# Designing a nanobody against YeiR

The target was the CobW C-terminal domain of the *Escherichia coli* zinc chaperone YeiR.

Target sequence: CGWIFDADTVFDTIGILEWARLAPVERVKGVLRIPEGLVRINRQGDDLHIETQNVAPPDSRIELISSSEADWNALQSALLK

Starting nanobody, numbered sequentially along the chain: ELQLVESGGGLVQAGGSLTVSCAASGDIDIIYIMGWSRQAPGKERELVAEINRKGRANYADTVKGRFTISRDNAKNTLYLQMNSLKPEDTAMYYCAALQYVGGRLTLHWGQGTQVTVSG

Backbone model:
Amino acid sequence: CGWIFDADTVFDTIGILEWARLAPVERVKGVLRIPEGLVRINRQGDDLHIETQNVAPPDSRIELISSSEADWNALQSALLK
Amino acid sequence: ELQLVESGGGLVQAGGSLTVSCAASGDIDIIYIMGWSRQAPGKERELVAEINRKGRANYADTVKGRFTISRDNAKNTLYLQMNSLKPEDTAMYYCAALQYVGGRLTLHWGQGTQVTVSG
Repeated sequence: CGWIFDADTVFDTIGILEWARLAPVERVKGVLRIPEGLVRINRQGDDLHIETQNVAPPDSRIELISSSEADWNALQSALLK
Repeated sequence: ELQLVESGGGLVQAGGSLTVSCAASGDIDIIYIMGWSRQAPGKERELVAEINRKGRANYADTVKGRFTISRDNAKNTLYLQMNSLKPEDTAMYYCAALQYVGGRLTLHWGQGTQVTVSG
């Protein structure tokens, strides 16, 4: 499952990182717009890697991978809140 | 080994006010951004507010106008002033910090402080 959000969507930094850490999926990968620029996340299992850059991306992109059925709408709603 | 210790939680009447605090200690190298999250029983953890090193703050829609986050960099302490409290604000409140450790960014949480709003 994957989502693209336009440049108008600016994510809270800690909020998106907590979401990425806690999402009930096996992998989370993305580059997301934050107020300071961007955050790049790569989570595999419990292993969460985080990088930041002071450059705003043209859009935000996120990819989720789950071996079991996940509630993608609930996950997206949690991300955007 | 950054340590985050919350305090100031308690029981308060609806419409009341409360301030919770978070003291950062131990390895307090570069802390990029700090924030407050909360989790009520049976609910998902949600961001309440966050504040960067320069004092720019963001709030969840559910708390805007009622809660104020602030940061005392000299004391390495984070605050959340909560006004006009409602029963739905009842939750365990967690301090969070994004810190640069060993060339990597790491997200830390504290143990939490309970806020209970009756009424």

All structures and binding effects described here were computed, and none should be taken as an experimental finding.

## CDR3 and CDR1

Trial 1 changed the binder's leucine 105 to glutamate in CDR3, and predicted affinity was higher. Leucine had rested against target Ile50, Glu51 and Thr52. Glutamate kept those contacts and added hydrogen bonds to the backbone and side chain of Thr52, which suggested that this strand suited a polar partner. Elsewhere, binder Arg45 gained a salt bridge to target Glu18, and binder Leu98 reached target Ile50. This design became the reference, the running best on which the next trial was built.

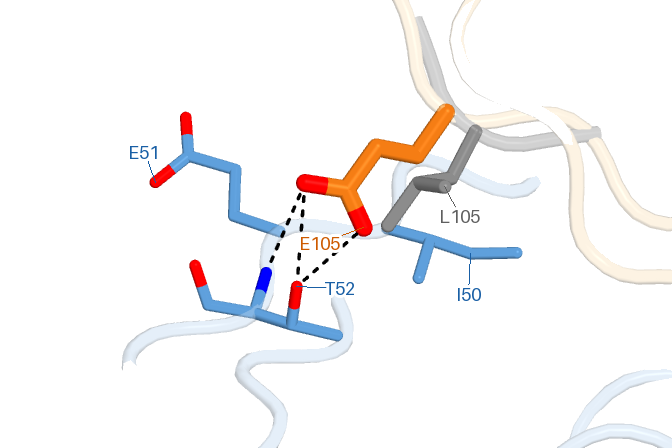
Leucine 105 to glutamate, with the old side chain in gray, the new one in orange, and target Ile50, Glu51 and Thr52 in blue. Each close-up shows one of several predicted models, with close polar atoms joined by dashes; the text follows the consensus of the predictions, so the two can differ.

Trial 2 changed glycine 35 to isoleucine in CDR1, and computed binding went down sharply. Glycine had only grazed target Ile14, and with isoleucine the binder could not be placed reliably. There was probably no room for a branched side chain.

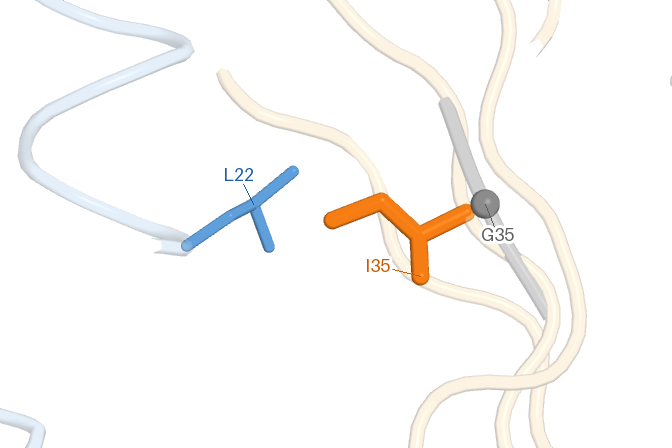
Glycine 35 to isoleucine with target Leu22, the old binder overlaid on the new pose.

In trial 3, isoleucine 33 to histidine in CDR1 left predicted affinity about the same. Histidine kept isoleucine's packing against target Thr13 and Ile14 and also reached Glu36. Binder Glu50 gained a hydrogen bond to the backbone of target Gly15, but binder Arg45 and Arg56 lost their salt bridges to target Glu18 and Glu36, respectively. Gains and losses may have cancelled, and isoleucine stayed.

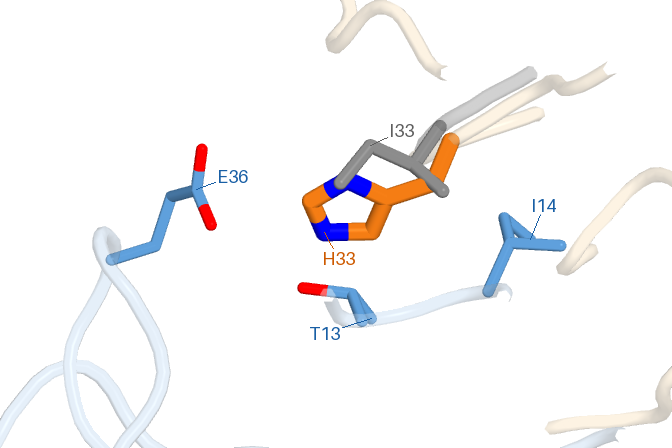
Isoleucine 33 to histidine, beside target Thr13, Ile14 and Glu36.

Trial 4, leucine 107 to tryptophan in CDR3, had a strongly negative predicted effect. Leucine had made a hydrophobic contact with Leu17 on a target helix, whereas the variant had no dependable modelled arrangement. The much larger indole ring may not have fitted against the helix.

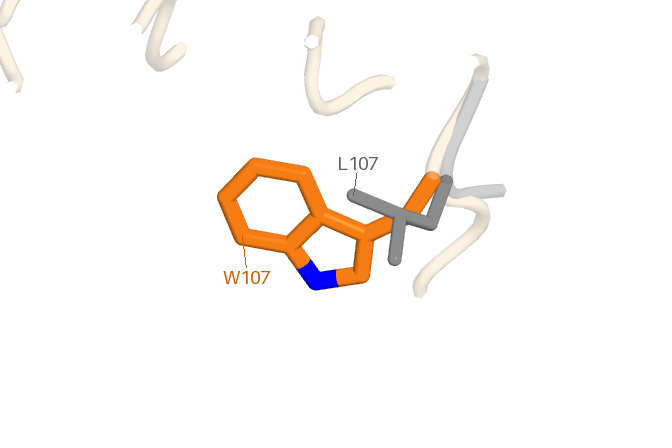
Leucine 107 to tryptophan, the old binder overlaid on the new pose, with no target residue near enough to draw.

## CDR2 and the acidic target loops

Trial 5 changed glutamate 50 to serine in CDR2, and the modelled interaction got weaker. Despite lying near the like charge of target Asp12, glutamate had packed along Asp12, Thr13 and Ile14 and hydrogen-bonded to the backbone of Thr13 and Ile14. Serine bonded to Asp12 and still touched Ile14, but gave up the backbone bonds, which apparently mattered more than the repulsion. Binder Ile33, Arg45 and Asn52 also lost contacts.

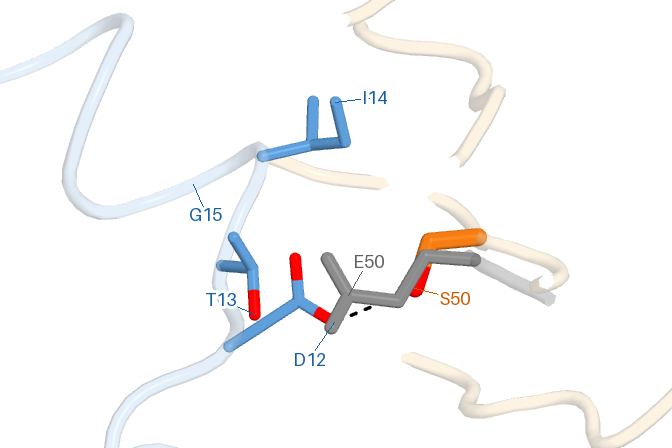
Glutamate 50 to serine, with target Asp12, Thr13, Ile14 and Gly15.

In trial 6, asparagine 52 to lysine in CDR2 lowered predicted affinity. Asparagine had hydrogen-bonded to target Glu36. Lysine formed a salt bridge with that residue and lay against it and Pro35, but binder Arg56 lost its own bridge to Glu36, so lysine may merely have displaced an existing partner. The polar links from binder Arg45 and Trp109 to target Glu18 also disappeared.

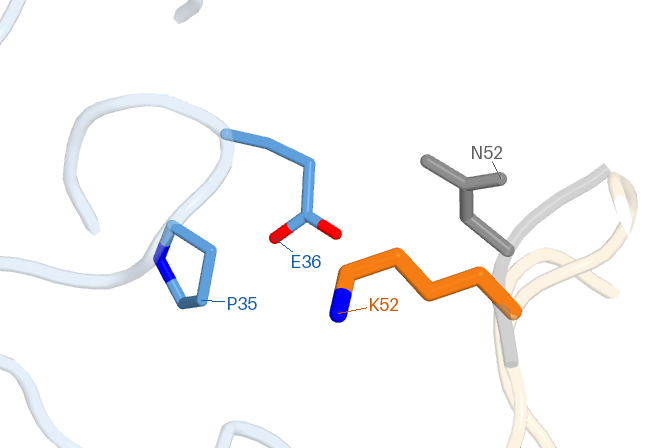
Asparagine 52 to lysine, beside target Pro35 and Glu36.

## CDR3 along the target strand

Trial 7 changed leucine 98 to valine in CDR3, with essentially no change in computed binding. The shorter side chain kept contact with target Leu17 but no longer reached Ile50, and binder Arg45 lost its salt bridge. New contacts may have compensated: binder Tyr32 and Arg104 packed against target Thr52 and His49, and binder Glu105 bonded backbone to backbone with target Ile50. The reference kept leucine.

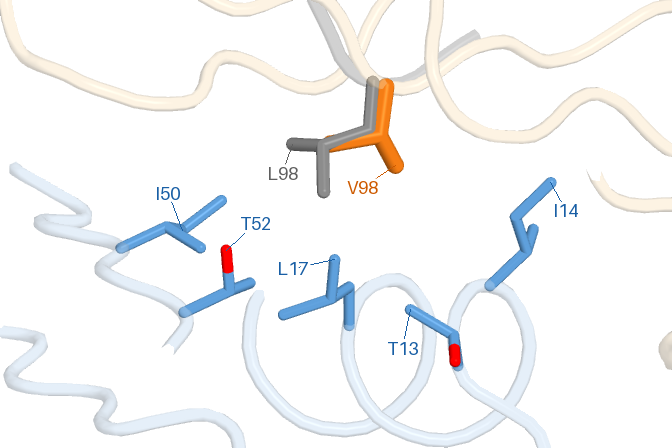
Leucine 98 to valine, with target Thr13, Ile14, Leu17, Ile50 and Thr52.

The predicted effect of trial 8, glutamate 105 to arginine in CDR3, was neutral. Arginine kept the strand packing and a hydrogen bond to target Thr52, lost the bond to that residue's backbone, and formed a salt bridge with target Glu51. Binder Arg45 again lost its bridge. Tolerance of a charge reversal suggested that reach and hydrogen bonding counted for more here than charge. Glutamate was retained.

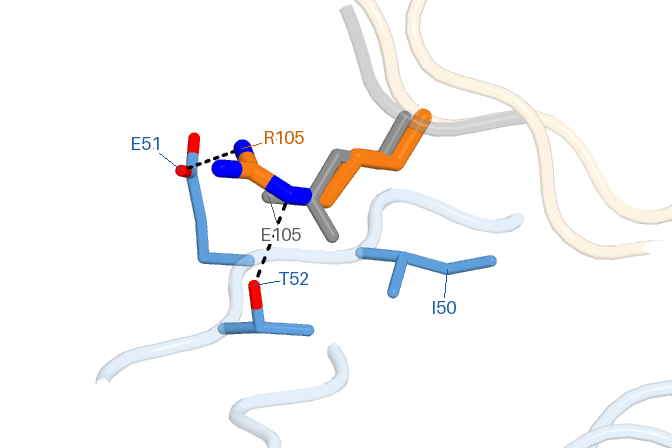
Glutamate 105 to arginine, against target Ile50, Glu51 and Thr52.

## CDR2 around target Asp12 and Pro35

Trial 9 changed glutamate 50 to arginine in CDR2, and predicted affinity was far lower. A positive charge might have seemed a good match for target Asp12, yet no trustworthy complex emerged. Arginine was probably too bulky, and it could not replace glutamate as an acceptor of hydrogen bonds from the target backbone, the same bonds that serine had lost.

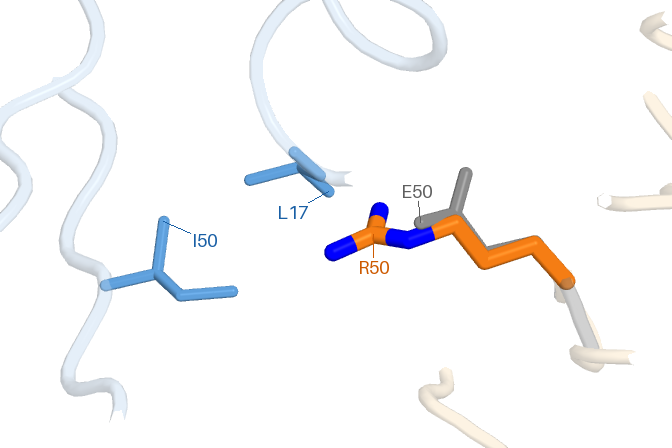
Glutamate 50 to arginine with target Leu17 and Ile50, the old binder overlaid on the new pose.

Trial 10 changed asparagine 58 to arginine in CDR2, and computed binding went up. Asparagine had scarcely reached target Asp12 and Pro35. Arginine formed a salt bridge with Asp12, packed against Pro35 and hydrogen-bonded to the backbone of target Val10. The likely advantage was that it engaged the acidic loop without costing any existing contact. The substitution joined Glu105 in the reference.

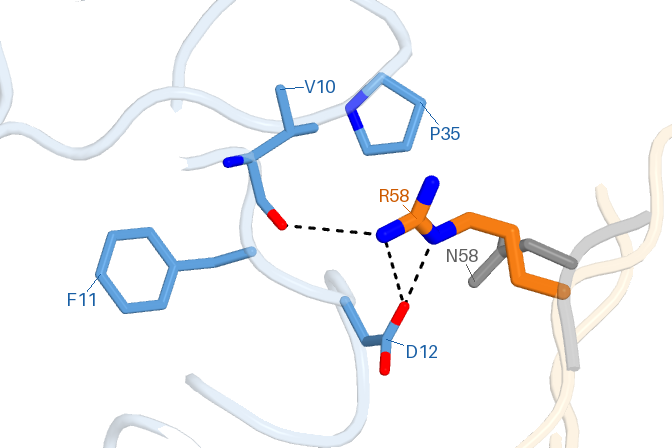
Asparagine 58 to arginine, with target Val10, Phe11, Asp12 and Pro35.

The substitution in trial 11, asparagine 52 to tyrosine in CDR2, was expected to reduce affinity. Tyrosine traded the hydrogen bond to target Glu36 for one to Thr13 and lay against Pro35 and Glu36. Binder Tyr32 and Arg56 gained contacts, but the Arg45 and Arg56 salt bridges were lost, as was the packing of binder Ala96 on target Ile14. As with lysine, a larger residue seemed to disturb the arrangement around Glu36.

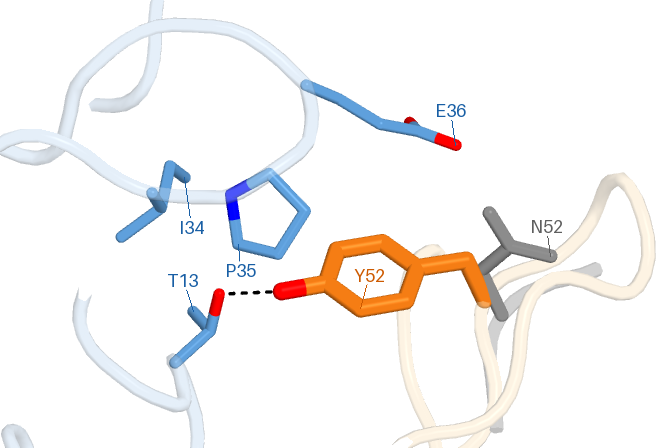
Asparagine 52 to tyrosine, with target Thr13, Ile34, Pro35 and Glu36.

## Contacts with target Glu36 and Thr52

In trial 12, isoleucine 33 to phenylalanine in CDR1 made the modelled interaction slightly stronger. The ring preserved contact with target Thr13 and Ile14 and extended to Glu36, while binder Ala96 lost its contact with Ile14. Broader packing may have helped, although histidine had reached the same residues without benefit. Phe33 was carried into the reference.

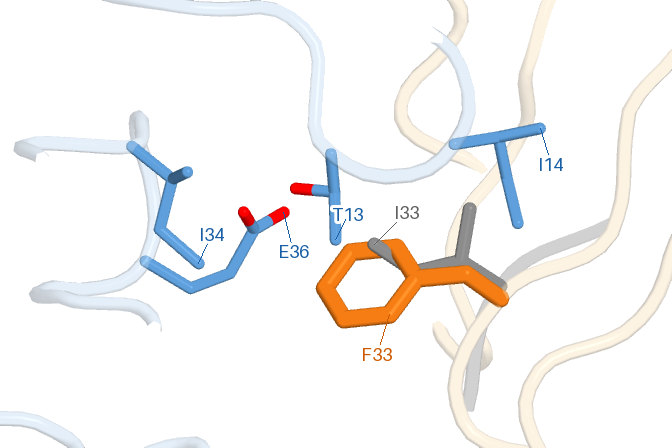
Isoleucine 33 to phenylalanine, with target Thr13, Ile14, Ile34 and Glu36.

Trial 13 returned glutamate 105 to leucine in CDR3, and the predicted effect was large and negative. Leucine could not supply glutamate's hydrogen bonds to target Thr52, and the binder's placement became uncertain. This supported a polar residue here, but the contacts did not explain the size of the drop, since the starting design had formed a modelled complex with leucine.

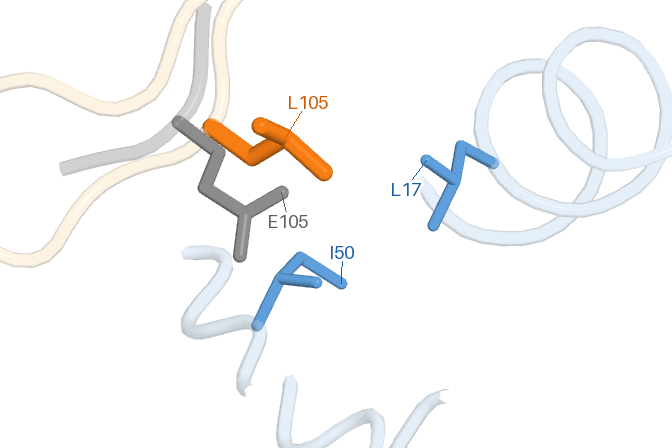
Glutamate 105 to leucine with target Leu17 and Ile50, the old binder overlaid on the new pose.

Trial 14 changed phenylalanine 33 to threonine in CDR1, and predicted affinity was about level. Threonine touched target Thr13 and Ile14 but not Glu36, while binder Glu105 gained a hydrogen bond to the backbone of target Glu51. Neither the ring nor its reach to Glu36 therefore appeared essential. Phenylalanine remained in the reference.

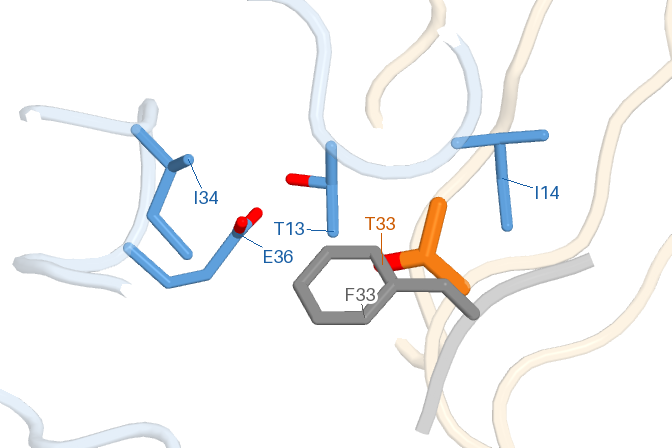
Phenylalanine 33 to threonine, with target Thr13, Ile14, Ile34 and Glu36.

In trial 15, asparagine 52 to glutamate in CDR2 made the modelled interaction much weaker. The hydrogen bond to target Glu36 gave way to close contact between negative side chains, and binder Arg56 no longer rested on target Pro35. Repulsion was the probable cause, with no backbone bonds to offset it as there were at binder Glu50.

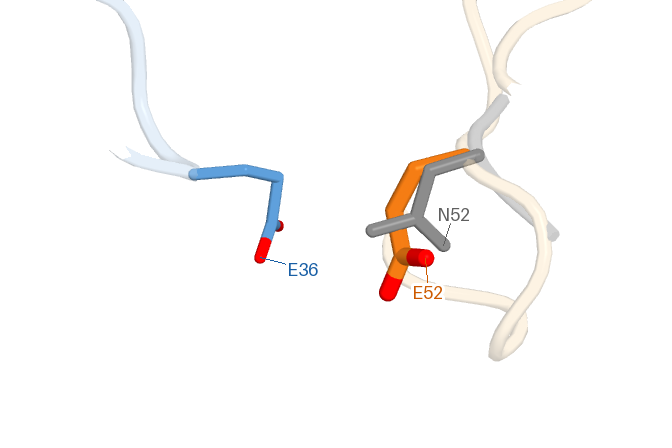
Asparagine 52 to glutamate, beside target Glu36.

## The whole interface

The best design came from trial 12 and combined leucine 105 to glutamate, asparagine 58 to arginine and isoleucine 33 to phenylalanine. Its predicted affinity was far higher than that of the starting nanobody, although confidence in the modelled interface was only moderate.

Final nanobody: ELQLVESGGGLVQAGGSLTVSCAASGDIDIIYFMGWSRQAPGKERELVAEINRKGRARYADTVKGRFTISRDNAKNTLYLQMNSLKPEDTAMYYCAALQYVGGRETLHWGQGTQVTVSG

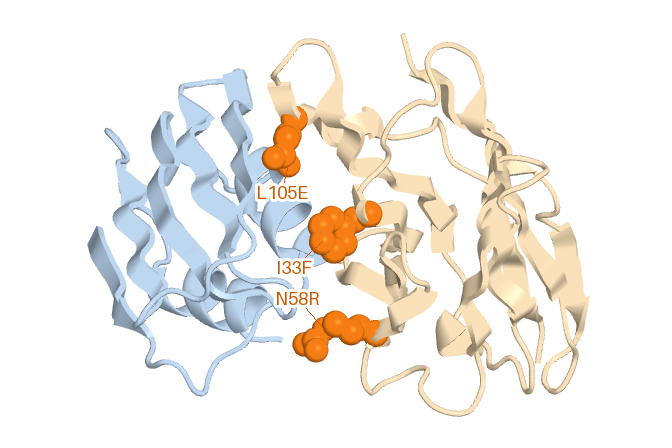
The final complex, with the target in pale blue, the binder in pale orange and the side chains that differ from the start as orange spheres.

The predictions favored long polar side chains that reached the target's loops and strand. At binder position 105, glutamate or arginine bonded to target Thr52. Arginine at 58 paired with target Asp12, and glutamate at 50 held the backbone of target Thr13 and Ile14. Asparagine was preferred at 52, where it shared target Glu36 with binder Arg56.

Against target Leu17, the predictions favored moderately sized hydrophobic residues: leucine at binder position 107, and leucine or valine at 98. Position 33 was tolerant, with phenylalanine slightly ahead of isoleucine. Framework residues Ser37, Arg45, Leu47 and Trp109 also contacted the target helix but were never varied. The choices to avoid, according to the predictions, were added bulk at binder positions 35 and 107, serine or arginine at 50, lysine, tyrosine or especially glutamate at 52, and leucine at 105.